# Reading a nanobody interface on MC051L

A loop methionine sits at the heart of this site on MC051L, a protein from Molluscum contagiosum virus, and the starting nanobody surrounds it with nonpolar side chains.

Target sequence: MKESLSRPPSPWLFALLLFFSASFLHAGRDCPEPPAVSVNVMVVATCTGCGHHPMSILSWIVNGTHWPNQGPMRVHRTPNGTQLRRRAFFGGGDFHKNLTCRLLDGYGSSSQKFMLRNLW

Starting nanobody: QVQLVESGGGLVQAGGSLRLSCAASGFTNNDYLVAWYRQAPGKEREWVAAIDVLFGITKYADSVKGRFTISRDNAKNTVYLQMNSLKPEDTAVYYCYVTSKGRYWGQGTQVTVSA

A model of the two together, with the target as the first chain:
């Protein structure tokens, strides 16, 4: 019984394979030969802010607008206080976008900017 | 100079509607939060609704969700609280609260809901 788990001596090969697979997704004909592979990337990001004030609004902003692909604000109680959390969902097409999680509370606004490509 | 002018309070029968206004002037941009608070006699001031003026994102207290709607008109620098299906429990002084680089309270407007 042969095991393939120990074969890859080069990490660059895996990065190249993933990169190429993501590039092929939309240019196909009705009946590809040989069979086509499509790879979809989904990222779930969670923004966490302080829940000091009940009027606080936590939201994801992309390209200066409210990001529609985000979940509801959730309240999480911790031993040290209350957090607000909000999930957002991003696909491969969002890889280079500037993502902003914004907290408005009784003290004013604060935000954290992030780019999915900075994960690597 | 920042100024907040509240209006629209009054006496209404239960099940009726009122629209409160908070006109804000002296802000240099729309990057601020407007909230409505209310205080009934003998009770602590409680939060009712809020709006992110820049992006129009809203939030409501559970006690008013589905009955109250907060909205904005940025051309008039005014935030509205539309209050529908009013109950006697909604009787209170309603305060506009604004936070940006400073924190500002309105003088309050009385809302009275008779049974």
């Amino acid at each position: 019984m042969k095991e393939s788990l120990s074969r890859p001596p080069s990490p660059w090969l895996f990065a190249l394979l993933l990169f190429f697979s993501a590039s092929f997704l939309h240019a196909g004909r009705d009946c590809p030969e040989p069979p086509a592979v499509s790879v979809n990337v989904m990222v779930v990001a969670t923004c966490t802010g302080c829940g000091h004030h009940p009027m606080s609004i936590l939201s994801w902003i992309v390209n200066g607008t409210h990001w529609p692909n985000q979940g509801p604000m959730r309240v999480h109680r911790t031993p040290n206080g209350t957090q607000l959390r909000r999930r957002a969902f991003f696909g491969g097409g969002d890889f280079h976008k500037n993502l902003t999680c914004r907290l408005l509370d009784g003290y004013g606004s604060s935000s954290q900017k992030f780019m999915l490509r900075n994960l690597w | 100079q920042v100024q907040l002018v509240e209006s629209g309070g009054g006496l209404v029968q239960a099940g009726g509607s009122l629209r409160l206004s908070c006109a804000a002037s002296g802000f240099t941009n729309n990057d601020y939060l407007v909230a409505w608070y209310r205080q009934a006699p003998g009770k602590e001031r409680e939060w009712v609704a809020a709006i992110d003026v820049l992006f129009g994102i809203t939030k409501y207290a559970d006690s008013v969700k589905g009955r109250f709607t907060i909205s904005r008109d940025n051309a008039k620098n005014t935030v509205y609280l539309q209050m529908n299906s009013l109950k006697p429990e909604d009787t209170a002084v309603y305060y506009c609260y604004v936070t940006s680089k400073g924190r500002y309270w309105g003088q309050g407007t009385q809302v009275t809901v008779s049974a």

All structures and outcomes here are computed, and none has been checked by experiment. Numbering runs sequentially along each chain, with no antibody scheme.

That methionine is the target's Met55, enclosed by the binder's Leu33, Ala35, Trp47, Ala50 and Tyr97. Nearby, the binder's Asp31 and Asp52 form salt bridges with target Arg102, while CDR3 lies along target Gly106 and Tyr107. Each design changes the best one so far, called the parent.

## CDR2 and the target's Arg102

Ile57→Pro/Ser100→Lys seems favorable to predicted binding. The binder's Ile57 lay against target Ile57 and His66; proline keeps His66 and trades the isoleucine for Ser59. Position 100 only grazes the target before and after. Proline may stiffen CDR2 usefully, though neither change is tested alone. Both carry forward.

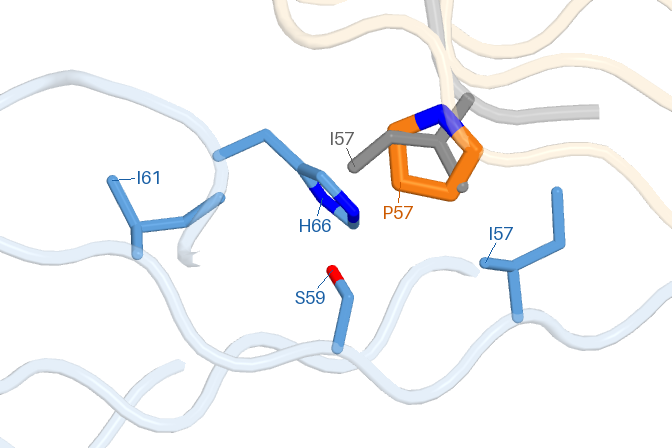
Ile57→Pro beside target Ile57, Ser59, Ile61 and His66, with the old side chain gray, the new one orange and target residues blue. Each close-up shows one of several predicted models, with close polar atoms joined by dashes; the text follows the consensus of the predictions, so the two can differ.

Introduce Phe55→Asn/Thr99→Ser and you get a steep decline in predicted binding, with no reliable docking. The binder's Phe55 covered target Ile61, Gly64 and Arg102, and Thr99 hydrogen-bonded to the backbone of target Gly106. Serine keeps a hydroxyl, so losing the aromatic ring is the likelier cause.

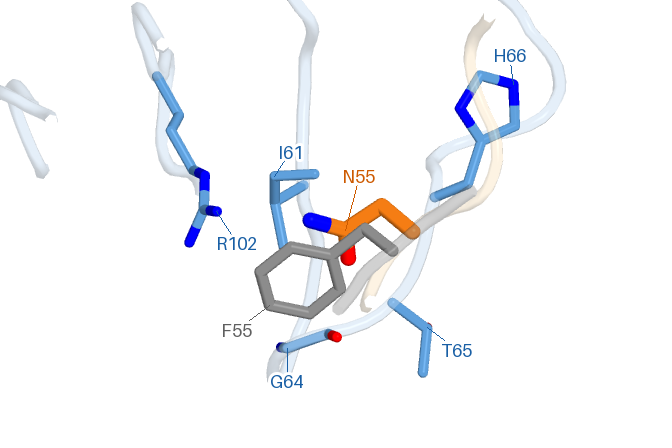
Phe55→Asn near target Ile61, Gly64 and Arg102.

Tyr32→Lys/Asp52→Glu is likely a major setback, and the model cannot settle on a complex. The binder's Tyr32 only brushed target Leu104, whereas Asp52 rested on it and paired with Arg102. Glutamate keeps the charge but may be too long, and the lysine may be repelled by that arginine.

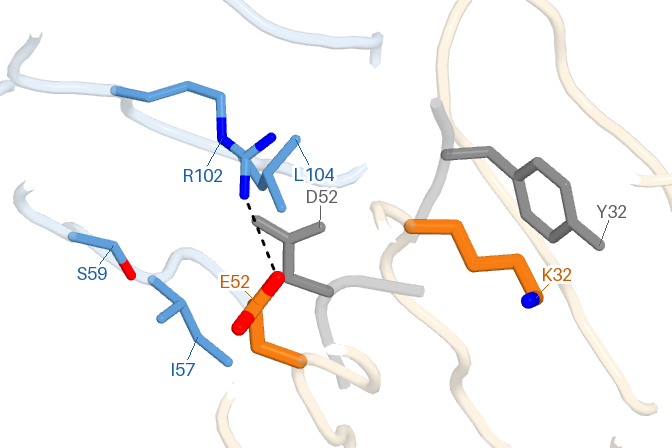
Tyr32→Lys/Asp52→Glu near target Arg102 and Leu104.

With Asp31→Leu/Asp52→Phe, the binder's modelled hold loosens drastically and its placement becomes uncertain. Both acidic partners of target Arg102 are gone, which presumably leaves a positive charge facing greasy side chains.

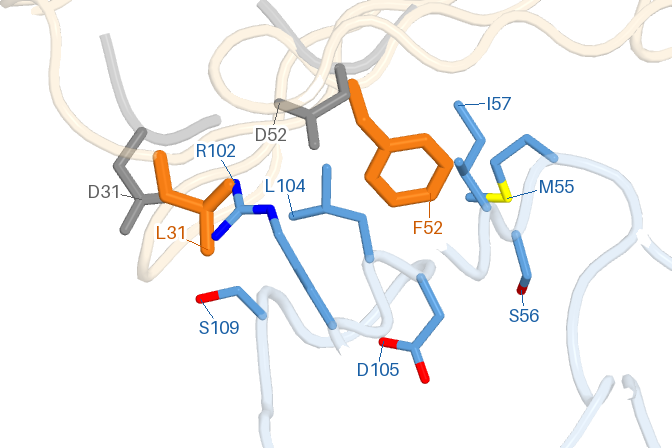
Asp31→Leu/Asp52→Phe laid onto the parent's pose, near target Arg102 and Leu104.

The predicted effect of Leu33→Ile/Asp52→Met is a large decrease in binding, without a trustworthy structure. The binder's Leu33 touched target Met55, Ile57 and Leu104, and isoleucine branches closer to the backbone, which may spoil that fit. Methionine, meanwhile, cannot replace the salt bridge to Arg102.

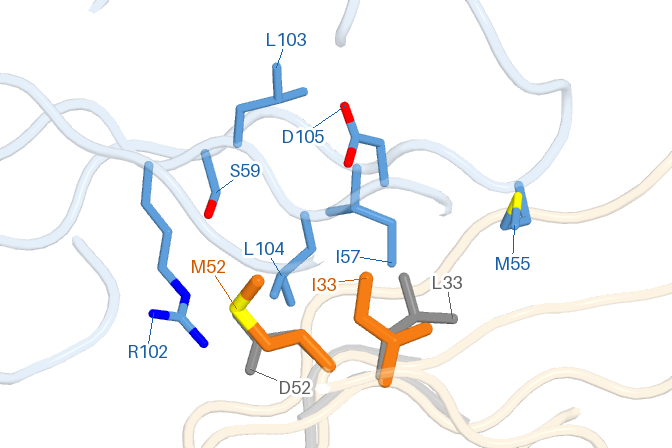
Leu33→Ile/Asp52→Met laid onto the parent's pose, near target Met55, Arg102 and Leu104.

## The Met55 loop and its neighbors

It seems that Leu33→Gln/Lys59→Arg favors binding in the model. Gln33 still rests against target Met55 and Leu104, gives up Ile57, and adds hydrogen bonds to the backbones of Met55 and Gly106. Like the lysine, Arg59 bonds to the backbones of target Pro54 and Ser56 and lies on Ile57 and Met73. The binder's Tyr37 now reaches Met55, and Thr99 shifts its hydrogen bond from Gly106 to Tyr107.

An amide that satisfies backbone groups a leucine cannot is a plausible source of the gain, but the arginine may contribute. This design becomes the parent.

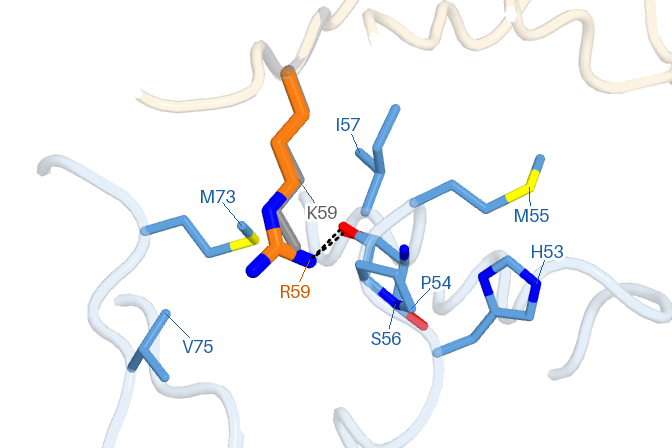
Lys59→Arg beside target Pro54, Ser56, Ile57 and Met73.

Make Arg59→Lys/Thr99→Tyr and predicted binding declines. Lysine reproduces the arginine's contacts. Tyr99 lies against target Gly106 and Tyr107 but lacks the threonine's backbone hydrogen bond, and the binder's Arg103 loses Tyr107. That suggests the ring disturbs the CDR3 edge.

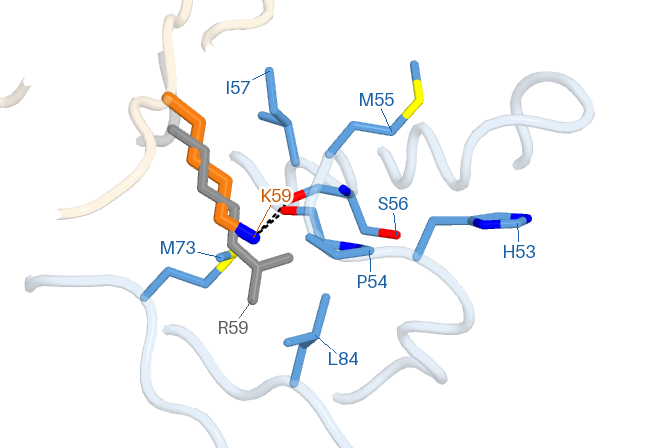
Arg59→Lys beside target Pro54, Ser56, Ile57 and Met73.

Ala50→Leu/Leu54→Phe is likely a severe setback, with no convincing complex predicted. The binder's Ala50 sat directly against target Met55, while Leu54 hardly reached Arg102. Leucine at 50 probably takes space the methionine needs, though the phenylalanine could also hurt.

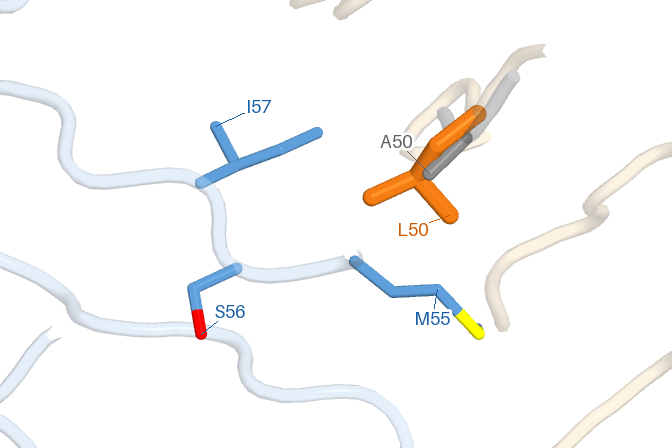
Ala50→Leu beside target Met55, Ser56 and Ile57.

Once Arg59→Leu/Tyr97→Gly is present, the computed hold weakens sharply and no dependable binding mode remains. Leucine's side chain cannot hydrogen-bond to the target's Pro54 and Ser56 backbone. Glycine removes a ring that walled in Met55 and bonded to the Gly106 backbone. Either loss could be enough.

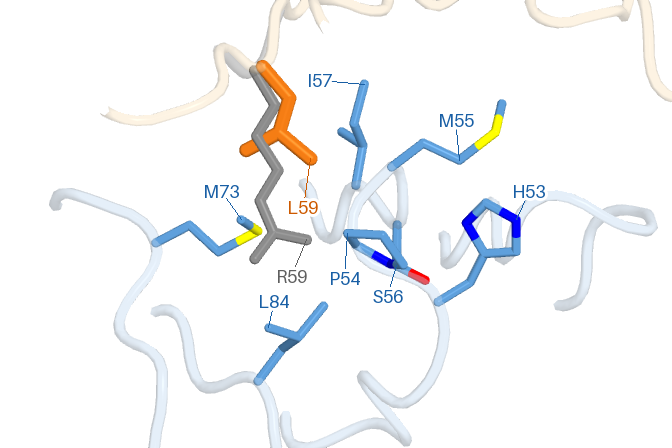
Arg59→Leu laid onto the parent's pose, near target Pro54, Ser56 and Met73.

For Ile51→Val/Arg59→Asn, the predicted change in binding is essentially none, and the parent stays. Position 51 only skims target Ile57 either way. Asn59 loses target Met73 but keeps Ile57 and the backbone bonds to Pro54 and Ser56. Those bonds appear to matter more here than length or positive charge.

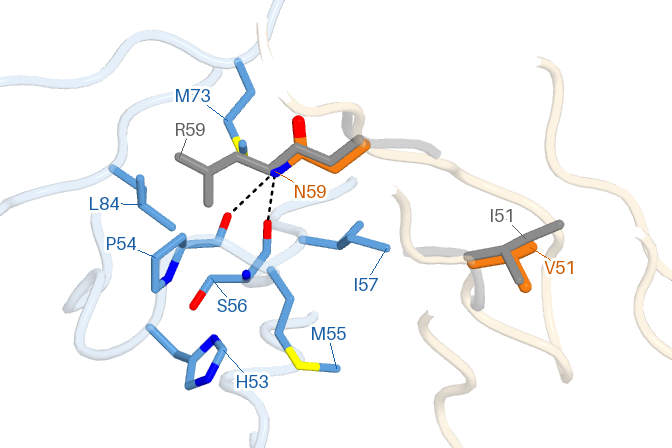
Ile51→Val/Arg59→Asn near target Pro54, Ser56, Ile57 and Met73.

Gln33→Thr/Leu54→Pro looks strongly unfavorable to predicted binding. Threonine keeps only target Leu104, giving up Met55 and the glutamine's backbone bonds. The binder's Tyr37 also leaves Met55, although Arg59 gains packing against Ser56. Threonine is probably too short, and the new proline, which has no lasting target contact, may distort CDR2.

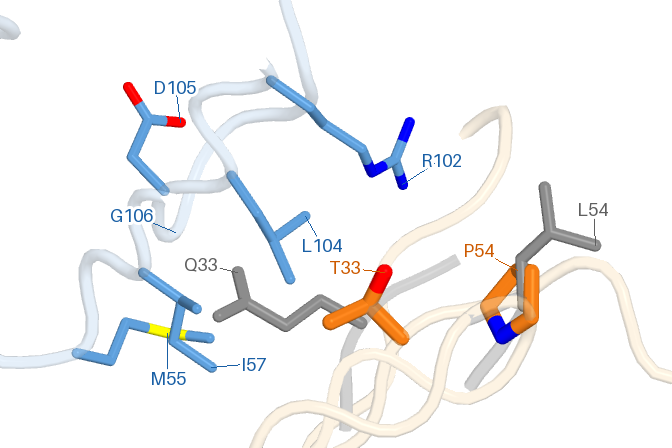
Gln33→Thr/Leu54→Pro near target Met55, Arg102, Leu104 and Gly106.

Introduce Ala35→Ile/Leu54→Phe and the model gives a large decline in binding. Ile35 touches target His53 as well as Met55, but the binder's Gln33, Tyr37 and Tyr97 all lose their packing on that methionine. New contacts from Arg59 to Met55 and Thr99 to Tyr107 do not compensate. Phe54 stays marginal, so the likelier explanation is that isoleucine pushes Met55 out of its pocket.

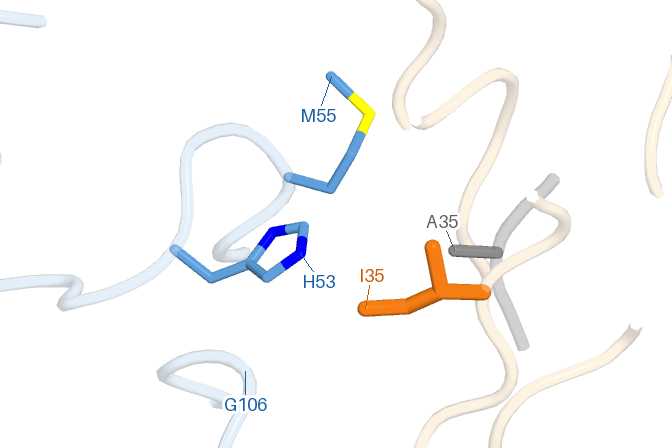
Ala35→Ile beside target His53, Met55 and Gly106.

## Across CDR2 and the CDR3 edge

Phe55→Met/Lys100→Tyr is a predicted setback. The binder's new methionine keeps target Ile61 and Thr65 but loses Gly64 and Arg102, and Tyr100 gives up the lysine's faint touch on Tyr107 and Gly108. A flexible chain apparently covers this patch less well than a flat ring, which can also lie against an arginine.

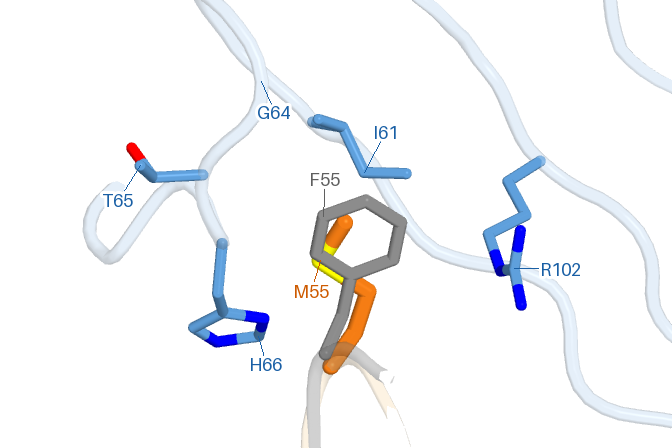
Phe55→Met beside target Ile61, Gly64, Thr65 and Arg102.

With Ile51→Tyr/Arg59→Lys, the hold is expected to loosen greatly. Lys59 keeps the arginine's contacts and Tyr51 remains peripheral, yet the binder's Gln33 loses its bond to target Gly106. The contacts explain little of so large a drop. Tyrosine may strain the nanobody's own packing.

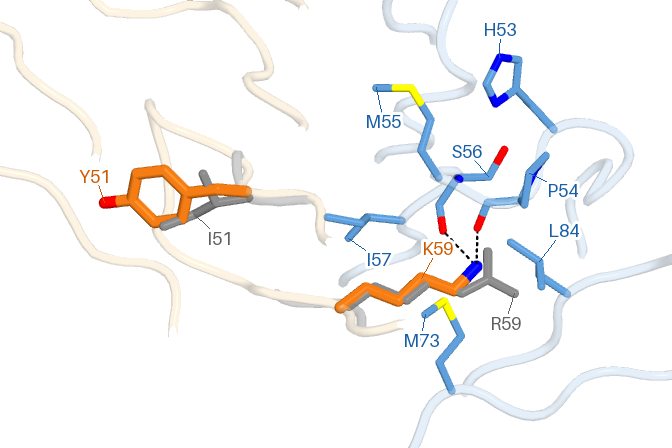
Ile51→Tyr/Arg59→Lys near target Pro54, Ser56, Ile57 and Met73.

The computed effect of Phe55→Asp/Arg103→Ile is a steep decrease in binding, with the docking left unresolved. The ring over target Ile61, Gly64, Thr65 and Arg102 is removed, along with the arginine that leaned on Tyr107. Even with Arg102 nearby, a small acid seems a poor substitute for that ring.

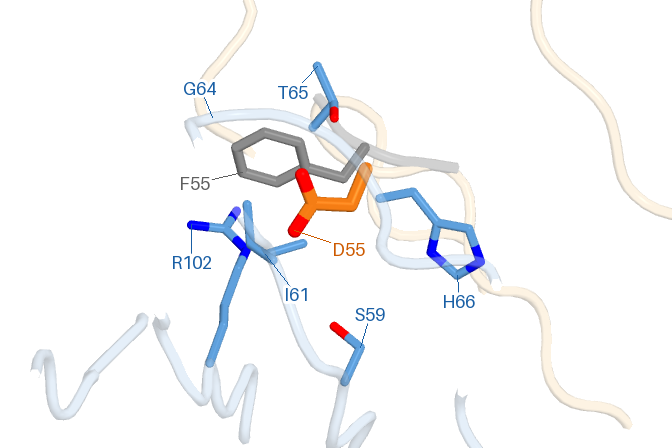
Phe55→Asp laid onto the parent's pose, near target Ile61, Thr65 and Arg102.

Pro57→Arg/Arg103→Ser appears highly unfavorable to predicted binding and yields no credible complex. The binder's Pro57 sat against target Ser59, and Arg103 against Tyr107. A long, charged side chain may fit badly at 57, while serine is probably too short to reach the tyrosine.

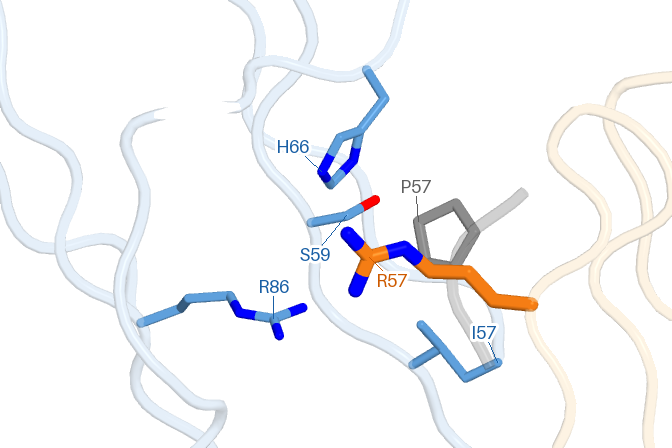
Pro57→Arg near target Ile57, Ser59, His66 and Arg86.

Put in Ala35→Ile/Asp52→Thr and predicted binding falls sharply, with no well-defined arrangement. Isoleucine presumably crowds target Met55 again, and threonine, though close to aspartate in size, offers Arg102 no charge.

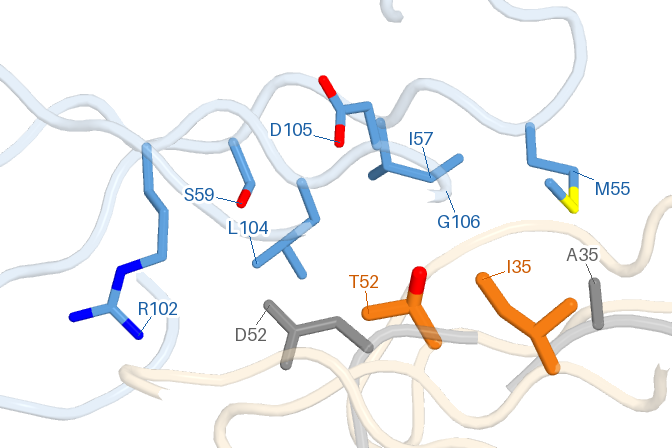
Ala35→Ile/Asp52→Thr near target Met55, Arg102 and Leu104.

Asp52→Tyr/Pro57→Thr is likely a major setback, and the model cannot place the binder with any assurance. Tyrosine puts a bulky neutral ring where the acid met target Arg102, and threonine relaxes the backbone that proline constrained beside target Ser59.

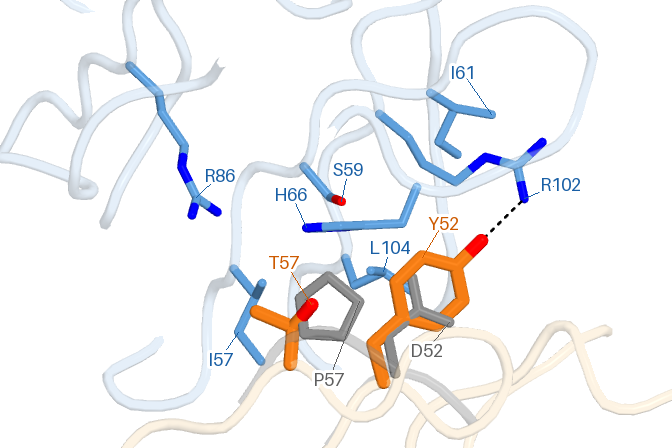
Asp52→Tyr/Pro57→Thr near target Ser59, Arg102 and Leu104.

## What the site asks of a binder

The best design carries Leu33→Gln/Ile57→Pro/Lys59→Arg/Ser100→Lys. Its predicted binding is far better than the starting nanobody's, although the modelled interface is only moderately certain.

Final sequence: QVQLVESGGGLVQAGGSLRLSCAASGFTNNDYQVAWYRQAPGKEREWVAAIDVLFGPTRYADSVKGRFTISRDNAKNTVYLQMNSLKPEDTAVYYCYVTKKGRYWGQGTQVTVSA

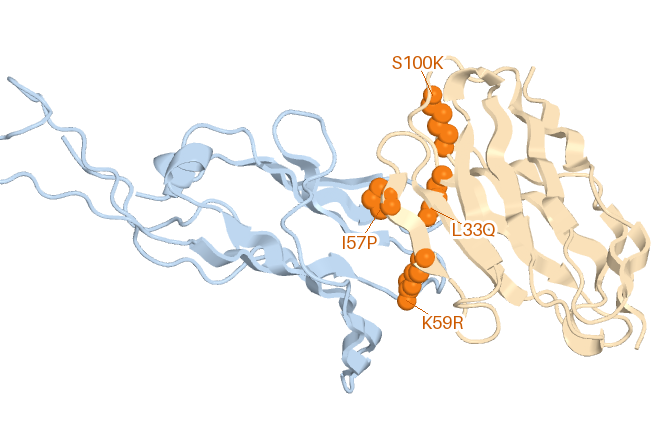
The whole final complex, with the target pale blue, the binder pale orange and the side chains that differ from the start as orange spheres.

Since every design pairs its changes, preferences at single positions are inferences. The predictions favor a roomy pocket for target Met55, with small alanines at binder positions 35 and 50 and aromatic walls from Tyr37, Trp47 and Tyr97. At its rim, Gln33 combines packing with hydrogen bonds to the target backbone.

For target Arg102, they favor aspartates at binder positions 31 and 52, with Phe55 covering the adjoining Ile61 patch. Every design that replaces Asp52 fares far worse, even with glutamate. Position 59 suits a hydrogen-bond donor for the Pro54 and Ser56 backbone, and arginine, lysine and asparagine all make those bonds. Compact Pro57 fits beside target Ser59, while Thr99 and Arg103 hold the Tyr107 edge.

The changes to avoid, on these predictions, are extra bulk at binder positions 35, 50, 51 or 99, removal of the acid at 52 or the ring at 55, and side chains at 33 or 59 that give up the bonds to the target's backbone.